# A nanobody against a myxococcal acyl carrier protein

The site on this acyl carrier protein from Myxococcia mixes two kinds of chemistry. Glutamates, aspartates and an arginine share a mostly helical surface with leucines and valines, so a binder has to cover nonpolar side chains without stranding the charges beside them. All structures and binding effects here are predicted by computation, not measured at the bench.

Target: MGSQGPDIDRTAFTEPISTERGTAMIARDELLNTFRRIASEVAEKEIPLPTETTPISDLGIDSLGMLEIVGSMEREFQIQIPDDQLVGISTVAQLVDLVQKRTDKVA

Starting nanobody: DVQLQASGGGSVQAGGSLRLSCVASQNMEDFGTTGWYRQVPGSQRERVALIYRGRAIYAGSVEGRFTISRDNAKNSIYLQMNNLKPEDSAVYYCRAYDRTTYWGQGTQVTVSS

Predicted complex (target, then binder):
Amino acid sequence: MGSQGPDIDRTAFTEPISTERGTAMIARDELLNTFRRIASEVAEKEIPLPTETTPISDLGIDSLGMLEIVGSMEREFQIQIPDDQLVGISTVAQLVDLVQKRTDKVA
Amino acid sequence: DVQLQASGGGSVQAGGSLRLSCVASQNMEDFGTTGWYRQVPGSQRERVALIYRGRAIYAGSVEGRFTISRDNAKNSIYLQMNNLKPEDSAVYYCRAYDRTTYWGQGTQVTVSS
């Protein structure tokens, strides 16, 4: 029995596959980059992403533009955000937290 | 590829009315948000009216005078503009979002005093 077993190096690799893409949490960086892209389209100007506490209105985005961003993110991530959860959302962090929560689904 | 065709612009006297139409090449139900924008040359494009989850929402400058509506059977949105003012003169654009922003060709609205 002097041969090396080739199966020991491949079967130990199965653990990472147990995470399905549909159950994986979307990285916050991806959400922030998507927000910046959509907000730039809505504001029709480049939006830097330096702080999450910035009020969305300070980005030059009015209340109609806010709804346009929300709808675009809902479409992008295939989620629906209940209207009552949009009450009091005014900062980038609050919106991204809410989108992230809606994409966190437990099978 | 999504195509949007805006029409219905024209010239009217102040106090008059116009109805804009925008026809999409696919079902309007496929879009998350749709709406009308306008632009005066040299100025930033501004939002006029938006349909969000079936609700019509307006910029304050047009609320009470303009009505946005959607007809899914015709793949269309409309903007009924009443009591028009010279300040409403602009090129009007429709917009729709389905993973990418789609703009219609502009339609000119001119309101003479």
């Amino acid at each position: 029995m002097g041969s090396q077993g080739p199966d020991i190096d491949r079967t130990a690799f199965t653990e990472p596959i147990s995470t399905e893409r549909g159950t994986a949490m979307i990285a916050r960086d991806e959400l922030l980059n998507t927000f910046r892209r959509i907000a730039s389209e809505v504001a029709e100007k480049e939006i830097p992403l330096p702080t999450e506490t910035t009020p969305i209105s300070d980005l030059g985005i009015d209340s109609l533009g806010m709804l346009e961003i929300v709808g675009s993110m809902e479409r992008e991530f295939q989620i629906q955000i209940p209207d009552d959860q949009l009450v009091g959302i005014s900062t980038v962090a609050q919106l991204v937290d809410l989108v992230q929560k809606r994409t966190d689904k437990v099978a | 590829d999504v195509q949007l065709q805006a029409s219905g612009g024209g010239s009217v006297q102040a106090g008059g009315s116009l109805r804009l139409s925008c026809v999409a090449s696919q079902n309007m139900e496929d879009f998350g948000t749709t709406g009308w924008y306008r632009q005066v040359p040299g100025s930033q494009r501004e939002r006029v009216a938006l349909i969000y989850r079936g609700r019509a929402i307006y910029a304050g400058s047009v609320e009470g005078r303009f009505t946005i509506s959607r007809d899914n059977a015709k793949n269309s949105i409309y903007l009924q503009m009443n009591n028009l003012k010279p300040e409403d003169s602009a090129v009007y654009y429709c917009r729709a979002y389905d993973r990418t922003t789609y703009w219609g060709q502009g339609t000119q609205v001119t309101v003479s005093s």

Numbering is sequential along each chain and follows no antibody scheme. Every mutation is in the binder, and each step is built on and compared with the best design so far.

## Step 1: Y52F/T101A

Y52 in CDR2 rests on target L67, and T101 in CDR3 hydrogen-bonds to target E41. Binding-wise, the Y52F/T101A variant is predicted to be improved, and both mutations are carried forward.

F52 reaches target V70 and L86 as well as L67, while A101 makes no lasting contact. Binder Y97 and D98 also gain contacts. Losing the hydroxyl may let the ring settle into a nonpolar patch, but the two mutations cannot be credited separately.

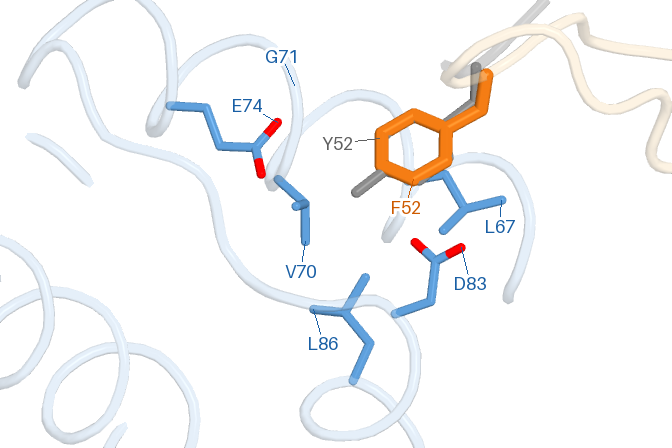
Y52F near target L67, V70 and L86, with the old side chain gray, the new one orange and target residues blue. In every panel, a dashed line is a polar contact in that particular model; some don't hold up in repeat predictions, and the text doesn't count them.

## Step 2: R55K

R55 in CDR2 forms a salt bridge with target D83. If R55K is applied, predicted binding stays about flat, so R55 remains.

The lysine only grazes D83. This bridge seems to add little, perhaps because binder R53 also pairs with that aspartate.

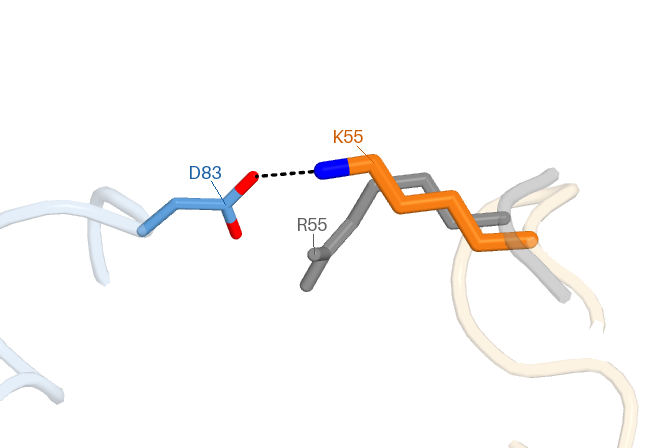
R55K beside target D83.

## Step 3: G32D

G32 in CDR1 lies just within reach of target R75. Predicted affinity for G32D shows a large decline from the best design so far, and G32 stays.

D32 does form a salt bridge with R75, but binder Y97 loses target E68 and binder D98 loses its backbone hydrogen bond to target S72. A second carboxylate at an arginine already paired with D98 may unsettle CDR3.

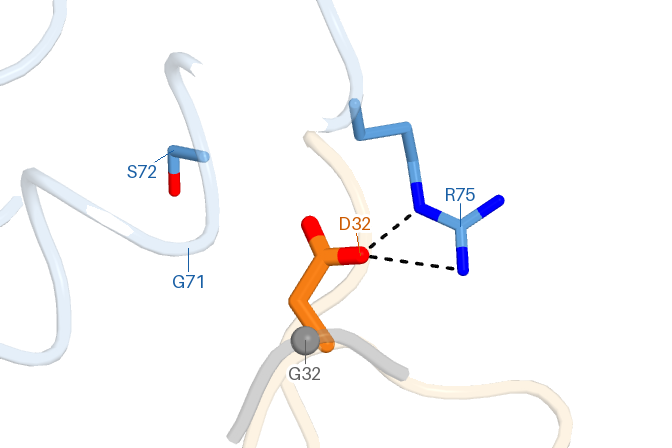
G32D with target G71, S72 and R75.

## Step 4: D30W/A59Y

D30 in CDR1 makes a backbone hydrogen bond to target R75, and A59 in CDR2 brushes target L64. The binder carrying D30W/A59Y is predicted to fall far short of the best design so far and is set aside.

No reliable bound arrangement emerges, so there are no contacts to interpret. Either large ring could be hard to accommodate.

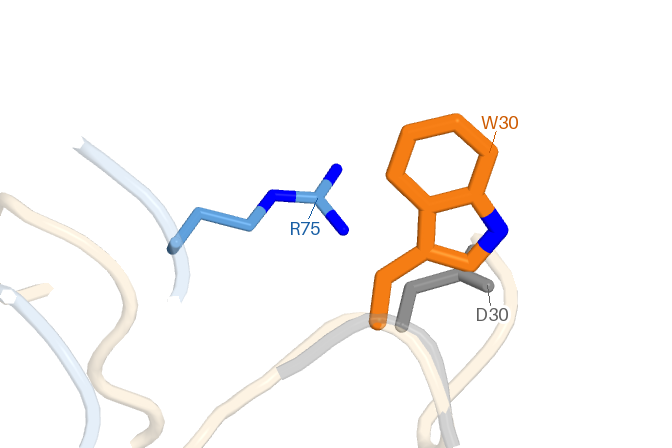
D30W near target R75.

## Step 5: I57F

I57 in CDR2 lies against target L64 and L67. The I57F variant shows better predicted binding and becomes the best design so far.

F57 keeps L67 and gives up L64, so the contacts alone do not explain the gain. A flat ring may cover L67 better than a branched chain does.

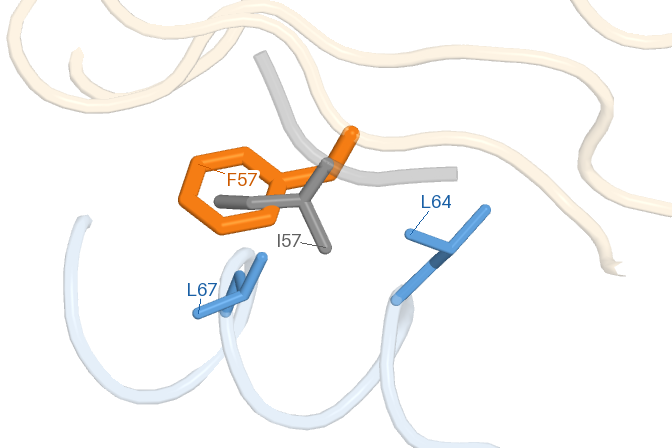
I57F with target L64 and L67.

## Step 6: Y97L

Y97 in CDR3 spreads across target I38, E41, V42, E68 and S72. Binding-wise, the Y97L variant is predicted to be essentially unchanged, and Y97 is retained.

L97 touches only E68. New contacts elsewhere may compensate: binder L50 meets target L67, F52 meets target G71, and R95 hydrogen-bonds to the backbone of target E41.

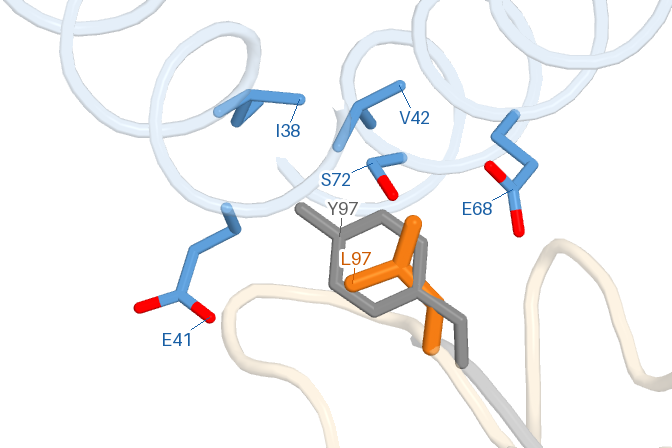
Y97L with target I38, E41, V42, E68 and S72.

## Step 7: F57W/A101E

F57 covers target L67, and A101 sits at the fringe of target E41. With F57W/A101E applied, binding is expected to drop sharply, so neither is kept.

W57 still rests on L67, but E101 puts a negative charge next to E41, and binder Y97 loses target E41 and V42. Repulsion is a plausible cause, though the bulkier tryptophan may contribute.

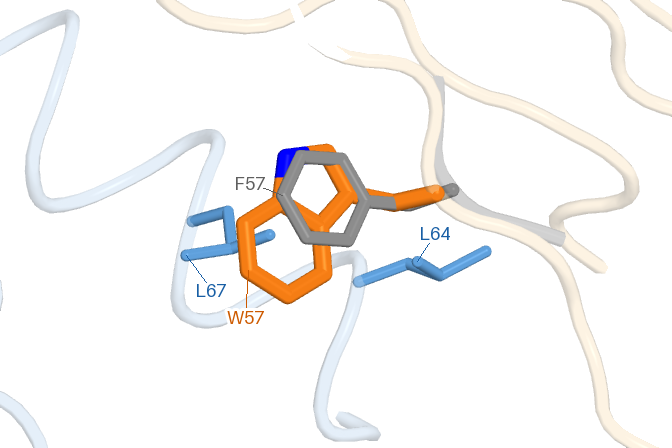
F57W with target L64 and L67.

## Step 8: D98S/R99I

In CDR3, D98 forms a salt bridge with target R75 and a backbone hydrogen bond to target S72, while R99 pairs with target E76. Predicted affinity for D98S/R99I improves on the best design so far, and both are carried forward.

Both salt bridges disappear. S98 keeps the backbone bond and still leans on R75, I99 only skims S72 and E76, and binder R95 gains a bridge to target E41. The old pairs may have been worth less than this new one, although neither mutation is tested alone.

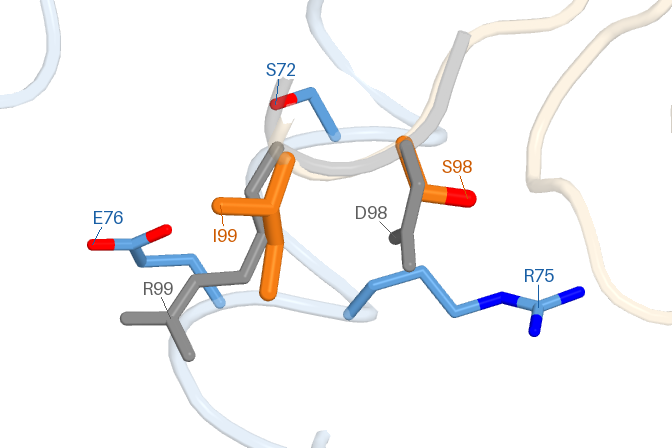
D98S/R99I with target S72, R75 and E76.

## Step 9: F52V

F52 sits on target L67 and V70. The binder carrying F52V is predicted to underperform the best design so far by a wide margin, so F52 stays.

V52 scarcely reaches L67, and binder Y97 and A101 lose contact with target E41. Valine is nonpolar but probably too short to fill this patch, and the effect appears to spread to CDR3.

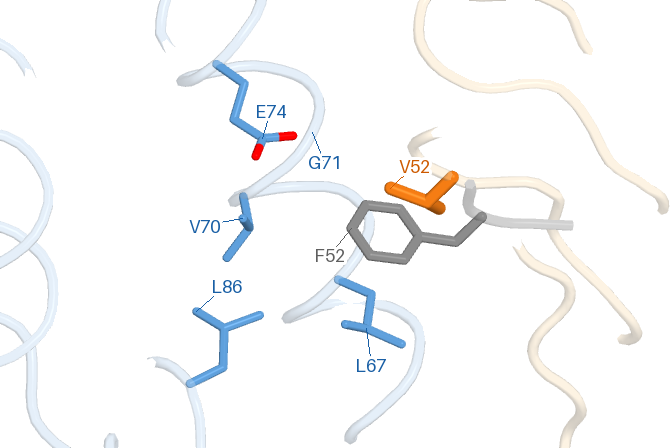
F52V with target L67, V70 and L86.

## Step 10: Y58T/S98L

Y58 in CDR2 makes marginal contact with target L64, while S98 holds target S72 through its backbone and touches R75. The Y58T/S98L variant shows much poorer predicted binding and is dropped.

Both new residues keep the old contacts, but binder R95 loses its bridge to target E41 and Y97 its hydrogen bond to S72. Leucine at 98 may distort CDR3, though a cost from T58 cannot be excluded.

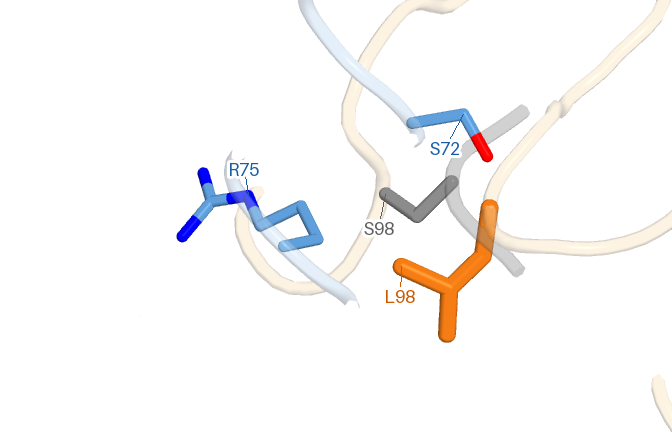
S98L with target S72 and R75.

## Step 11: F52A/R95Q

F52 covers target L67 and V70, and R95 in CDR3 bridges target E41 and E68. Binding-wise, the F52A/R95Q variant is predicted to be severely impaired and is not kept.

The complex cannot be modelled with confidence. Since F52V was already costly, alanine might account for this alone, leaving the effect of neutralizing R95 unresolved.

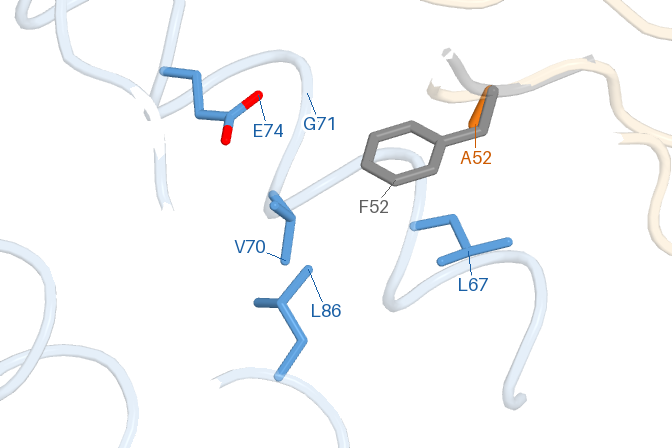
F52A, overlaid on the earlier design's pose, with target L67, V70 and L86.

## Step 12: Y97F

Y97 lies against target E41, E68 and S72 and hydrogen-bonds to S72. If Y97F is applied, predicted binding goes down, so the tyrosine stays.

F97 adds contact with target I38 and V42, but the hydrogen bond is gone, as is the bridge from binder R95 to E41. The hydroxyl probably helps position the ring among polar neighbors.

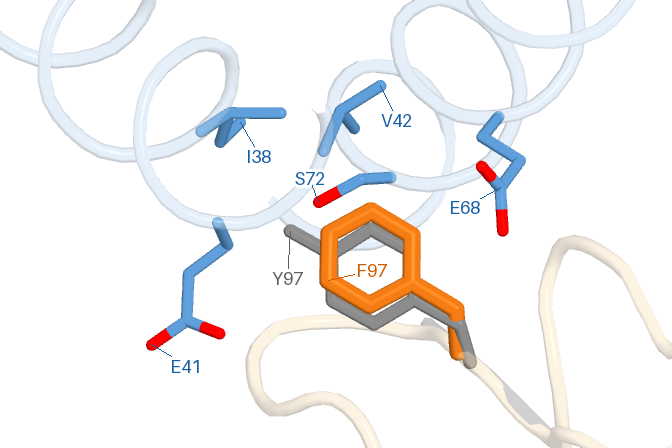
Y97F with target I38, E41, V42, E68 and S72.

## Step 13: G32Q

G32 lightly touches target G71 and R75. Predicted affinity for G32Q shows no real departure from the best design so far, which keeps its glycine.

Q32 hydrogen-bonds to R75 and the G71 backbone, while binder F31 loses its backbone bond to R75 and F52 loses target V70. Gains and losses seem to cancel. Evidently a side chain can fit here, so bulk alone is unlikely to explain G32D.

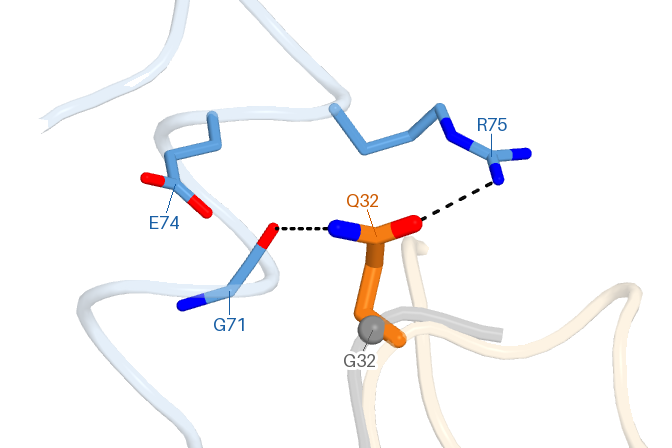
G32Q with target G71, E74 and R75.

## Step 14: Y58V

Y58 sits at the edge of target L64. The binder carrying Y58V is predicted to roughly match the best design so far, and Y58 remains.

V58 is just as peripheral, and binder L50 picks up target L67. Because valine resembles threonine in shape, this points toward S98L as the problem in step 10, without proving it.

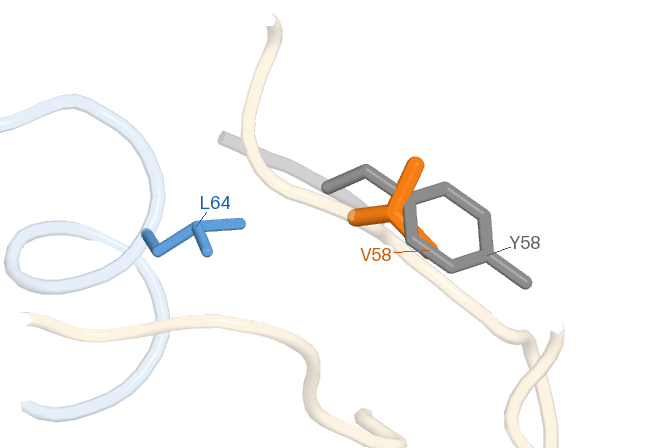
Y58V beside target L64.

## Step 15: G32L/F52Y

G32 is close to target G71 and R75, and F52 rests on target L67 and V70. The G32L/F52Y variant shows far poorer predicted binding and is discarded.

L32 presses against target G71, S72 and R75, and Y52 trades V70 for G71 and a hydrogen bond to target E74. Binder Y97 and S98 lose contacts with S72, and R95 loses its bridge to target E41. The leucine may crowd CDR3, or the hydroxyl may pull the ring off its patch.

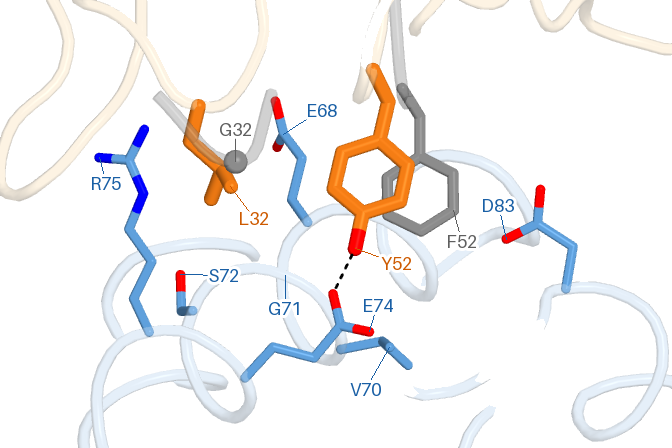
G32L/F52Y with target V70, G71, S72, E74 and R75.

## Step 16: Y97L/S98G

Y97 touches target E41, E68 and S72, and S98 engages target S72 and R75. Binding-wise, the Y97L/S98G variant is predicted to be impaired, and neither is adopted.

L97 again touches only E68, and G98 keeps the backbone bond to S72 but loses R75. Binder R95 swaps its salt bridge with E41 for a bond to that residue's backbone. Y97L was neutral in step 6, so the cost may come from glycine, or from leucine suiting the revised CDR3 less well.

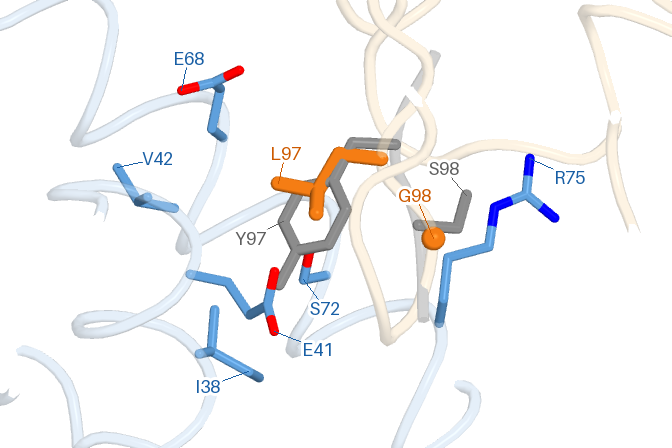
Y97L/S98G with target E41, E68, S72 and R75.

## Step 17: F31Y/L50E

F31 in CDR1 makes a backbone hydrogen bond to target R75, and L50 in CDR2 lies against target L64 and E68. With F31Y/L50E applied, binding is expected to fall steeply, and both are rejected.

The prediction gives no trustworthy placement of the binder. A glutamate between L64 and acidic E68 is the likelier cause, but F31Y is not tested separately.

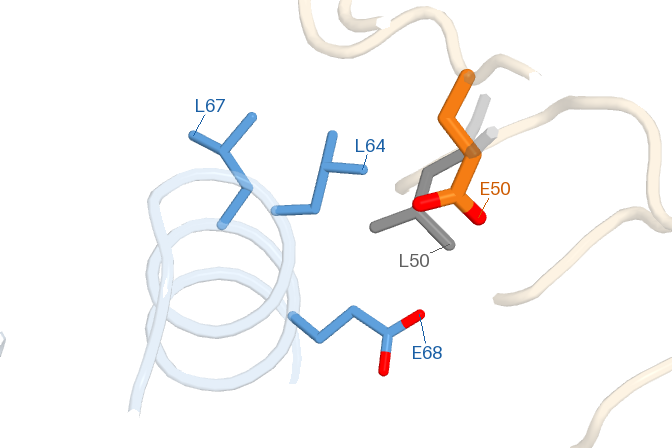
L50E with target L64, L67 and E68.

## Step 18: Y97I/S98G

Y97 again starts against target E41, E68 and S72, with S98 at target S72 and R75. Predicted affinity for Y97I/S98G shows a large decline from the best design so far, and the pair is not kept.

I97 touches only E68, G98 retains just its backbone bond, and binder R95 loses its bridge to E68. This variant differs from step 16 only at 97, so isoleucine appears to fit worse than leucine, perhaps because it branches next to the backbone.

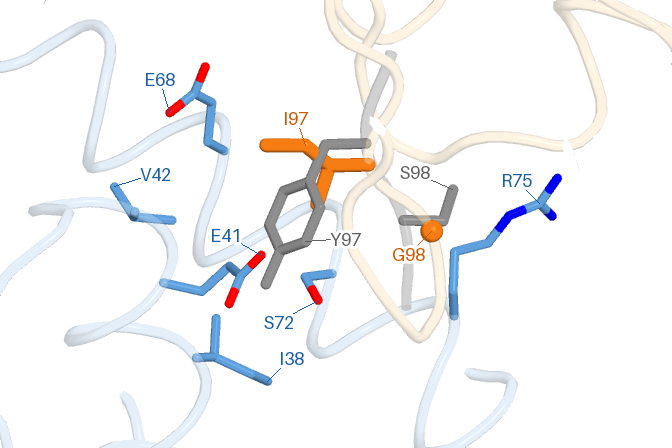
Y97I/S98G with target E41, E68, S72 and R75.

## The final design

The best design overall comes from step 8 and carries Y52F/I57F/D98S/R99I/T101A. Its interface is modelled with confidence, and it is predicted to bind far better than the starting nanobody.

Final nanobody: DVQLQASGGGSVQAGGSLRLSCVASQNMEDFGTTGWYRQVPGSQRERVALIFRGRAFYAGSVEGRFTISRDNAKNSIYLQMNNLKPEDSAVYYCRAYSITAYWGQGTQVTVSS

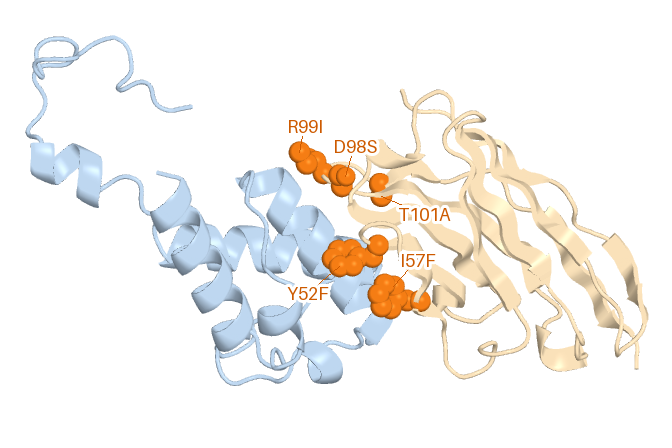
The final complex, with the target pale blue, the binder pale orange and side chains that differ from the start as orange spheres.

## What this target wants from a binder

The predictions favor nonpolar cover over target L64, L67 and V70, supplied by binder L50, F52 and F57. Phenylalanine is preferred to valine at 52 and to isoleucine at 57.

Around that patch, the modelled interface pairs target acids with binder arginines: R95 with E41 and E68, framework R47 with D62 and E68, R45 with E44, and R53 with E74 and D83. Framework Y37 also hydrogen-bonds to E68. Of these, only R95 is mutated, and never alone, so their importance is inferred from contacts.

In CDR3, the predictions favor tyrosine at 97, hydrogen-bonded to target S72, followed by serine at 98 together with isoleucine at 99. Binder positions 55 and 58 tolerate the substitutions tried, and 32 accepts glycine or glutamine.

The predictions disfavor aspartate at 32, small side chains at 52, and phenylalanine or isoleucine at 97. Paired mutations also suggest avoiding acids at 50 and 101, beside target glutamates, and leucine at 98. An added salt bridge is no guarantee of better predicted binding, particularly if CDR3 loses its hold on target E41, E68 or S72.